Engineer: The surface in question is a patch of loops, helices and strands on FlbD, a flagellar protein from Acidobacteriota. The binder is a nanobody, numbered sequentially rather than by an antibody scheme.

The target sequence is: MIELTRLNGSALVVNSDLIKYAEASPDTTLTLVNGEKLVVLESCDEVVARVSAHRARLLADAAKLFPAGSAAAIAFASAMRVLDAEQAQQEPSTGSNIDGVHRRRKADY

The starting binder is: QWQLVESGGGLVQAGGSLRLSCTASGFTFSFNAEGWYRQTAGNEREWVALITSGGRANYADSVKGRFTISRDNAKNTVYLQMNSLKPEDTAVYYCTAIYTSARLPRRYQYWGQGTPVTVSS

In silico complex, binder last:
Amino acid sequence: MIELTRLNGSALVVNSDLIKYAEASPDTTLTLVNGEKLVVLESCDEVVARVSAHRARLLADAAKLFPAGSAAAIAFASAMRVLDAEQAQQEPSTGSNIDGVHRRRKADY
Amino acid sequence: QWQLVESGGGLVQAGGSLRLSCTASGFTFSFNAEGWYRQTAGNEREWVALITSGGRANYADSVKGRFTISRDNAKNTVYLQMNSLKPEDTAVYYCTAIYTSARLPRRYQYWGQGTPVTVSS
């Protein structure tokens, strides 16, 4: 489940597995697999980011099932540290522009 | 450093009009939506109107046809034209802005300090 924002500013929780596609017209419209349409304040890029973060969180929770000290547990813990650092670096602190400059994400595994 | 500054509140007779303004400064990003909430004593803030970055205006049922929201991008200012005012429109009106980020899976909602509006019978 991901949280998005209705046009009246209220929270909307959506099952991201039911989103067929999203398009800007000019506000973002989600089309669900049943044909229902939802209009949200988040851009298409923001919707993609929230779906990706949700899936990343699910993988992090699944990693708790790995045996402690295994190569898989160590590799996954290292990847999660990189993801957490990127998230903290990107939070606006004083209204800084986050989307005005193209930035390349570093991933090294 | 960032500010949302409301103006244009005051006292008006029922049936009268007011125009609220909200000027944003100190933001280095564009909002997804801007608009107005209002609050009466002892109650939660009530949504009044929002205008999206795409220019779509949305209103609470209680103000449709009487209130108009607009934006002047050159001035970073959002306006609320309030016509046919009623005593039940008496509240503190808060400017608000919503920012969502493609890089941060979070939304941020910013608030002004509020401007009081009183509609007398």

Analyst: All structures and binding effects here are computed, not measured. The starting binder has no reliable modelled position on the target.

Engineer: Each round mutates the current lead, initially that binder. Would p.Leu50Phe and p.Thr52Glu in CDR2, with p.Pro105Leu and p.Tyr108Arg in CDR3, hurt binding?

Analyst: No, likely no real effect. Neither version docks convincingly, so there are no contacts to interpret. The starting binder stays.

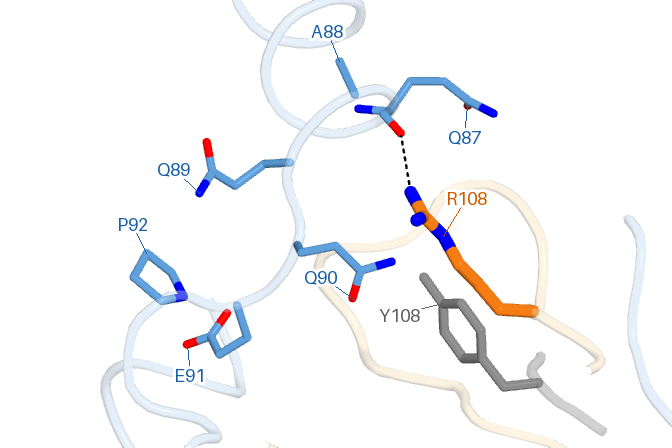
Binder p.Tyr108Arg is shown with the old side chain gray, the new one orange, and target Gln87 through Pro92 blue. Dashes in these pictures mark polar contacts in a single prediction; the discussion ignores those that don't recur across predictions.

Engineer: Does p.Thr100Ile in CDR3 push affinity up or down?

Analyst: Neither direction, the prediction suggests. Trading a hydroxyl for more hydrocarbon leaves the placement uncertain, and the mutation is dropped.

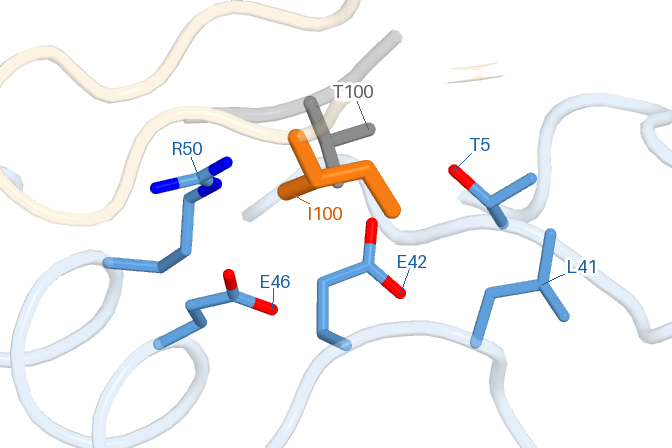
Binder p.Thr100Ile is shown with target Glu42, Glu46 and Arg50.

Engineer: Briefly: p.Ala33Gly, p.Leu50Ile, p.Gly54Ser and p.Ser101Ile, across all three CDRs, and binding?

Analyst: Little predicted change. There is still no trustworthy pose, and none is kept.

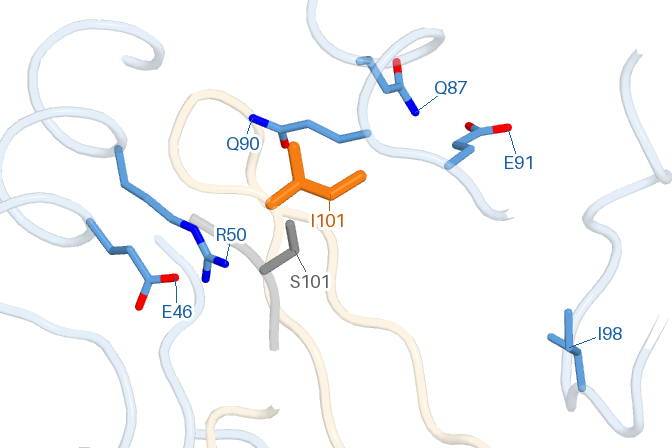
Binder p.Ser101Ile is shown with target Glu46, Arg50 and Gln90.

Engineer: Would p.Arg107Lys in CDR3 hurt how the binder sticks?

Analyst: No, it should help, actually, and this becomes the current lead. A credible pose appears, with Lys107 lying against target Thr5 and hydrogen-bonding to the backbone of target Gly9. Both side chains are positive, so lysine's slimmer tip may fit this strand region better than arginine's broad one.

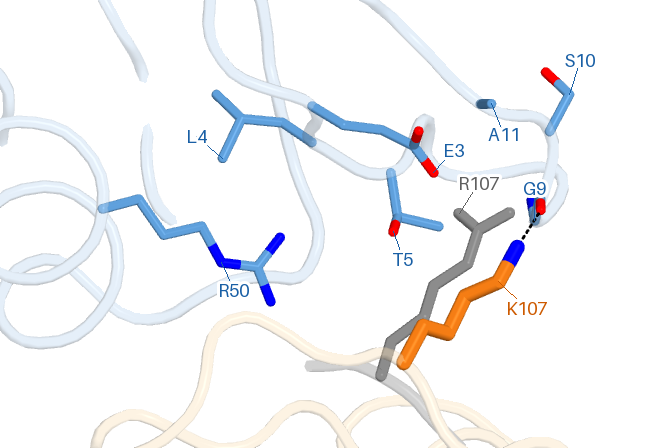
Binder p.Arg107Lys is shown with target Thr5 and Gly9.

Engineer: I'd welcome your opinion on whether p.Ile98Phe, p.Ser101Ile, p.Arg103Tyr and p.Tyr108Phe, all in CDR3, push affinity up or down.

Analyst: Far down, by prediction, so they are discarded. In the lead, binder Ile98 rests on target Leu41, Ser101's backbone bonds to target Glu46, Tyr108 meets target Pro92, and Arg103 only grazes the surface. The variant cannot be placed reliably. Extra bulk may crowd the loop, but no single mutation can be blamed.

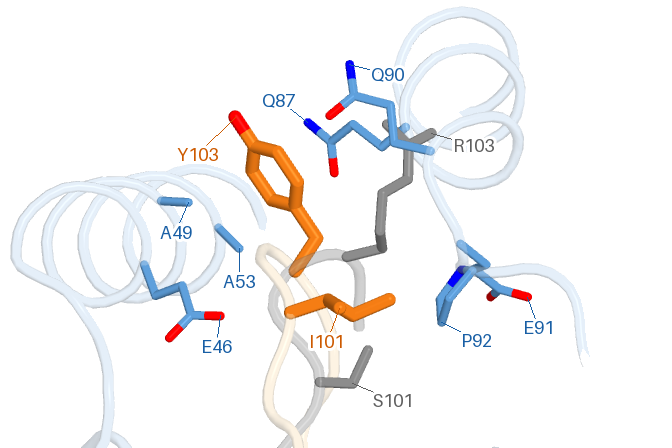
Binder p.Arg103Tyr and p.Ser101Ile are shown with target Glu46, Gln90 and Pro92.

Engineer: Briefly: p.Thr100Ser in CDR3 and binding?

Analyst: It's predicted to impair it, so threonine stays. Thr100 packs against target Glu42 and hydrogen-bonds to target Glu46. Serine keeps the packing but bonds to target Arg50, while the pose shifts and binder Asn32 picks up Glu46. Threonine's methyl may help aim its hydroxyl at the carboxylate.

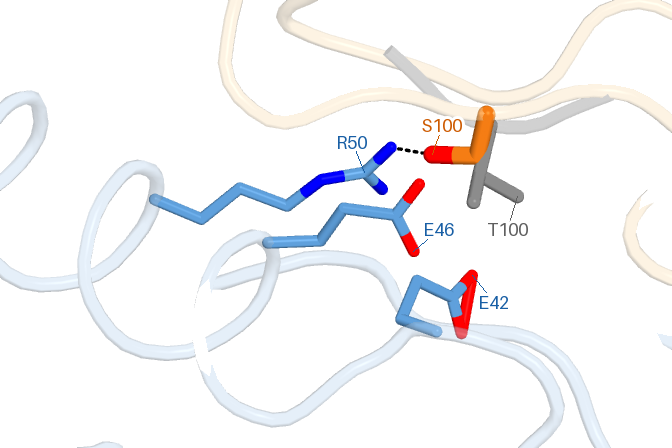
Binder p.Thr100Ser is shown with target Glu42, Glu46 and Arg50, the old binder overlaid on the new pose.

Engineer: Would p.Gly54Asn in CDR2, with p.Tyr99Trp, p.Arg103Glu and p.Lys107Arg in CDR3, hurt?

Analyst: Yes, they're predicted to hurt, and the lead stands. Binder Gly54 and Arg103 have little contact to lose, but Tyr99 lies on target Pro92 and Lys107 holds target Thr5 and Gly9. The pose becomes uncertain. Restoring Arg107 is a plausible cause, though not isolated here.

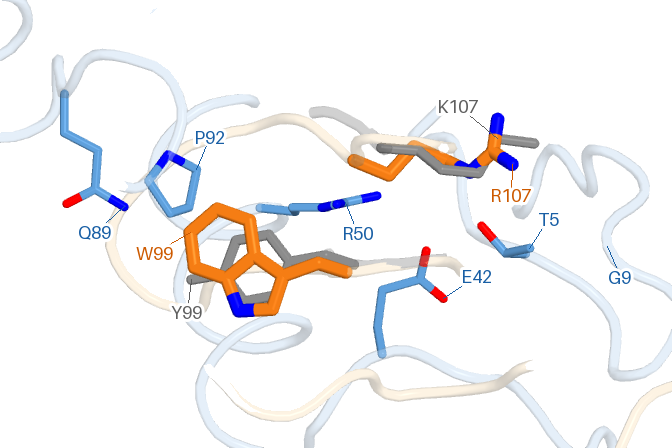
Binder p.Lys107Arg and p.Tyr99Trp are overlaid on the earlier pose, with target Thr5, Gly9 and Pro92.

Engineer: Do p.Ser101Phe and p.Arg103Thr in CDR3 move affinity up or down?

Analyst: Down, in the model, and neither is kept. The lead bonds to target Glu46 through Ser101's backbone, whereas the variant has no dependable pose. Since binder Arg103 makes only glancing contact, the large ring at 101 is the likelier suspect.

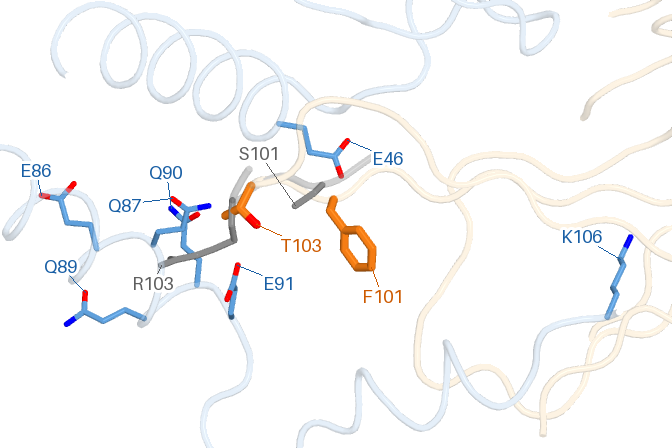
Binder p.Arg103Thr and p.Ser101Phe are shown with target Glu46, Glu86 and Gln90.

Engineer: Briefly: p.Gly54Asn in CDR2, p.Pro105Leu in CDR3, and binding?

Analyst: They're expected to improve it, and both carry forward. Gly54 just brushes target Pro26 and Asp27, while asparagine's amide hydrogen-bonds to the Pro26 backbone and to Asp27. Pro105 has no lasting contact, while leucine packs against helical target Ala49 and Arg50, its backbone bonding to the latter. The shifted pose costs binder Arg56 its Asp27 salt bridge and binder Arg106 its backbone bond to Arg50. Each mutation also appears in an earlier discarded set, so neither earns sole credit.

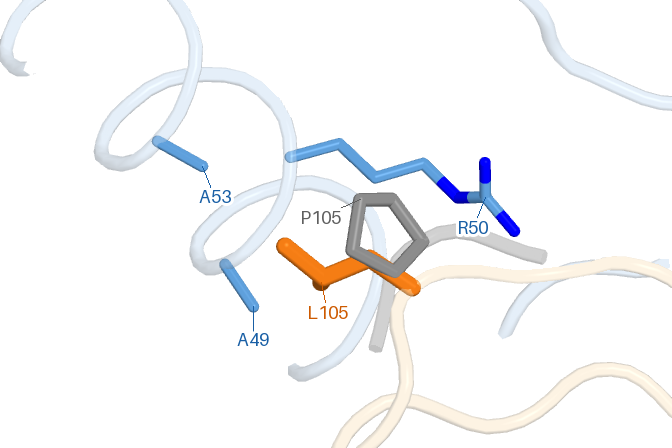
Binder p.Pro105Leu is shown with target Ala49, Arg50 and Ala53, the old binder overlaid on the new pose.

Engineer: Would p.Leu50Lys in CDR2 hurt binding?

Analyst: Yes, it's predicted to hurt badly, so leucine stays. Leu50 sits against target Asn8, and with lysine no convincing pose remains. Burying a charge without a partner could explain that.

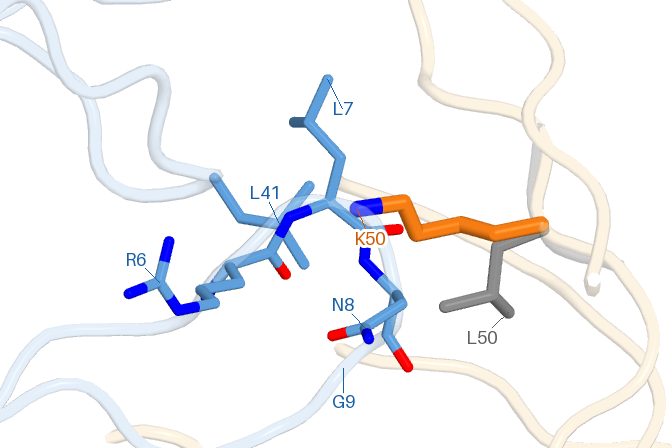
Binder p.Leu50Lys is overlaid on the earlier pose, with target Leu7, Asn8 and Leu41.

Engineer: Which way does p.Arg56Asn in CDR2 push affinity?

Analyst: Up, by prediction, making this the current lead. Arg56 leans on target Leu7, whereas asparagine hydrogen-bonds to target Asp27. The pose adjusts, bringing binder framework Trp2 against target Ser96 and Asn97. With the salt bridge already gone, a short amide may serve better than a long cation.

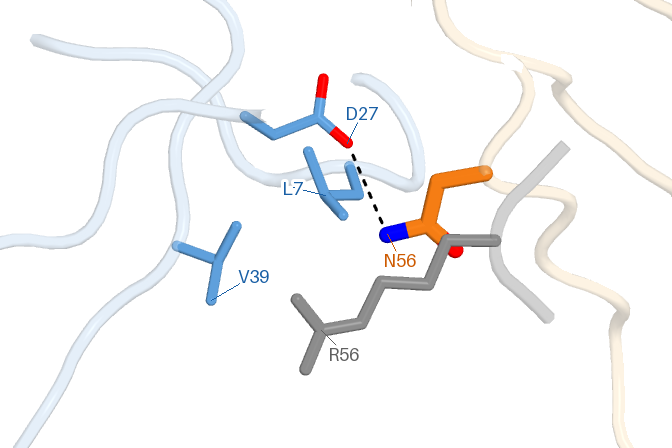
Binder p.Arg56Asn is shown with target Leu7, Asp27 and Val39.

Engineer: Briefly: p.Ser101Arg, p.Ala102Val, p.Leu104His and p.Gln109Asn in CDR3, and binding?

Analyst: A large predicted loss, so all are dropped. As the pose moves, binder position 101 trades target Glu46 for the backbone of target Gln90, though 102 still touches Glu46. Leu104's packing along target Gln90 to Pro92 shrinks to Gln90 with histidine, which adds a backbone bond to target Arg50. Binder 109 loses its backbone pairing with target Asp99. The new bonds apparently don't repay the losses.

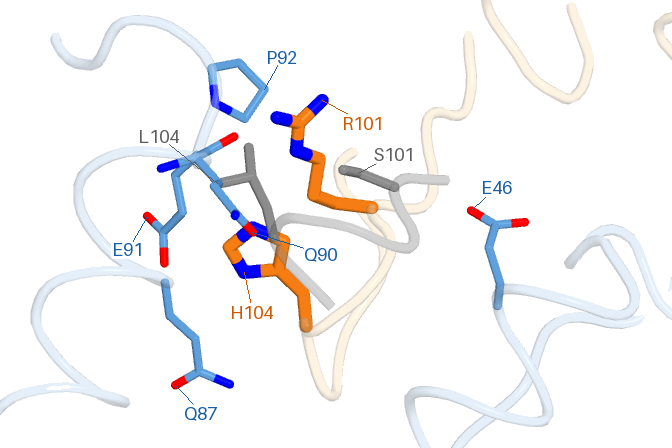
Binder p.Leu104His and p.Ser101Arg are shown with target Glu46, Gln90 and Pro92.

Engineer: Would p.Asn54Tyr in CDR2, with p.Ala102Arg, p.Arg103Ser and p.Lys107Glu in CDR3, hurt?

Analyst: Yes, severely, in the model, and the lead stands. These replace Asn54 and Lys107, both hydrogen-bonding residues, plus the side chains touching target Glu46 and Gln90. No reliable pose survives. Losing the amide or reversing the charge at 107 could be responsible.

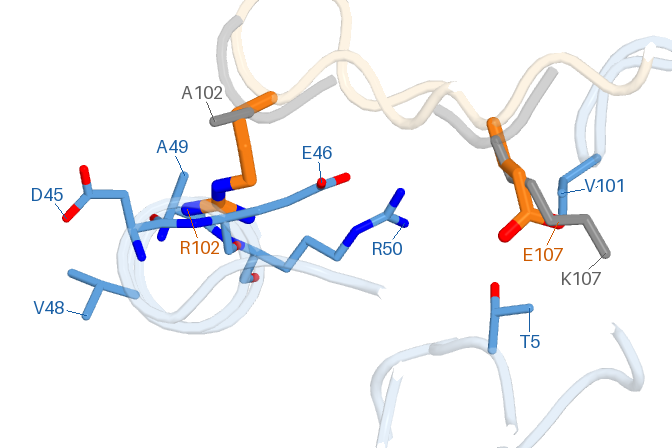
Binder p.Lys107Glu and p.Ala102Arg are overlaid on the earlier pose, with target Thr5, Asp45 and Glu46.

Engineer: Your opinion on p.Phe31Leu in CDR1 with p.Ala102Leu in CDR3: affinity up or down?

Analyst: Down, as computed, so the pair is dropped. Binder position 31 has no stable contact either way, and 102 keeps touching target Glu46. The pose shifts: binder Arg103 gains target Glu91, but Leu104 loses target Gln90 and Pro92, and Trp2 loses target Ser96. The harm may therefore be indirect.

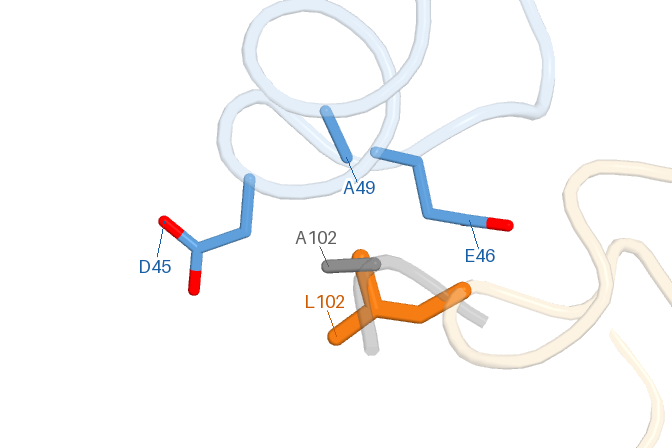
Binder p.Ala102Leu is shown with target Asp45, Glu46 and Ala49.

Engineer: Briefly: p.Tyr108Phe and p.Tyr110Phe in CDR3, and binding?

Analyst: No real effect is predicted, and the lead stays. Without their hydroxyls, the rings leave target Pro92 and Ile98 respectively, and the shifted binder also loses packing on target Gln90 and Ser96. The contacts don't explain why this costs so little.

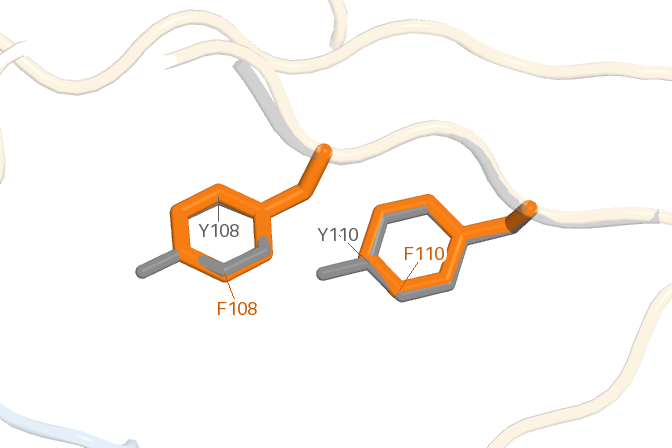
Binder p.Tyr108Phe and p.Tyr110Phe are shown with the old binder overlaid on the new pose and no target residue near enough to draw.

Engineer: Would p.Ser53Arg and p.Ala57Pro in CDR2, with p.Ala102Leu and p.Tyr108Phe in CDR3, hurt?

Analyst: No, they should help, and all four carry forward. Leu102 extends alanine's packing from target Glu46 to Asp45, and Phe108 covers target Glu91 as well as Pro92. Binder Arg103 moves from target Gln90 to Gln89, and binder Leu104 also leaves Gln90. Positions 53 and 57 make no persistent contact before or after, though proline might stiffen CDR2. Both CDR3 mutations occur in earlier sets without a gain, so context seems to matter.

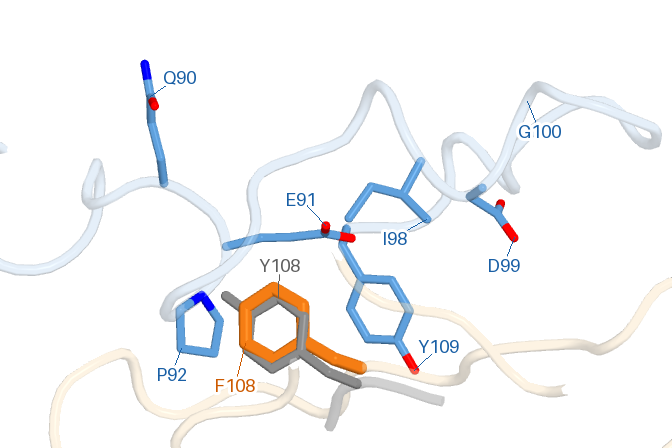
Binder p.Tyr108Phe is shown with target Gln90, Glu91 and Pro92.

Engineer: Does p.Thr28Tyr in CDR1 push affinity up or down?

Analyst: Neither, it seems from the prediction, so threonine stays. It skims target Ser93, and tyrosine merely skims target Tyr109, suggesting a peripheral position. The pose shifts, taking binder Phe29 and Tyr99 off target Pro92 and breaking binder Arg103's bond to target Gln89, yet without evident cost.

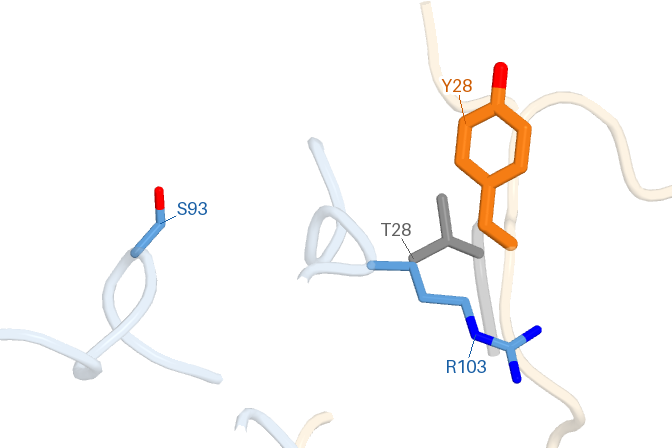
Binder p.Thr28Tyr is shown with target residues Ser93 and Arg103.

Engineer: Which design comes out best overall?

Analyst: The lead from round sixteen, carrying p.Ser53Arg, p.Gly54Asn, p.Arg56Asn, p.Ala57Pro, p.Ala102Leu, p.Pro105Leu, p.Arg107Lys and p.Tyr108Phe. Its predicted binding is far better than the starting binder's, with moderate confidence in the interface.

Its sequence is: QWQLVESGGGLVQAGGSLRLSCTASGFTFSFNAEGWYRQTAGNEREWVALITRNGNPNYADSVKGRFTISRDNAKNTVYLQMNSLKPEDTAVYYCTAIYTSLRLLRKFQYWGQGTPVTVSS

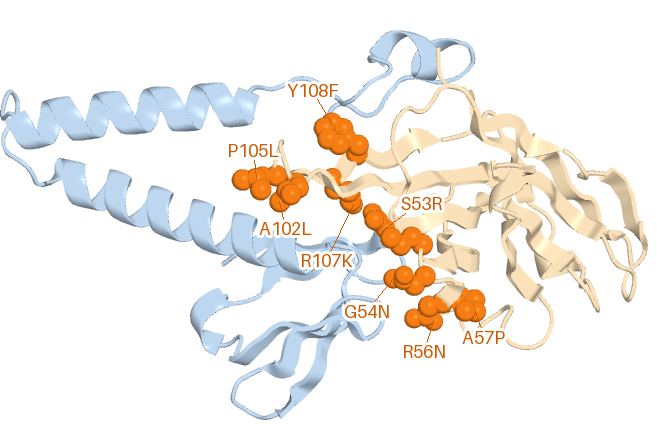
The final complex shows the target pale blue, the binder pale orange, and side chains that differ from the start as orange spheres.

Engineer: What does this target want from a binder?

Analyst: The predictions favor lysine at binder 107 beside target Thr5 and Gly9, leucine at 50 against target Asn8, threonine at 100 bonding to target Glu46, and asparagine at 56 bonding to target Asp27. Single mutations support each of these. Binder Thr52 and Asn54 complete a cluster of short polar side chains around Asp27.

Less directly, they favor nonpolar packing: binder Ile98 on target Leu41, Leu102 and Leu105 along the target helix from Asp45 to Ala49, and Phe29, Tyr99, Leu104 and Phe108 around target Pro92.

They disfavor lysine at binder 50, serine at 100, and arginine at 56 or 107. Bulky replacements for binder Ser101 never accompany a predicted gain, although that evidence comes only from combined mutations.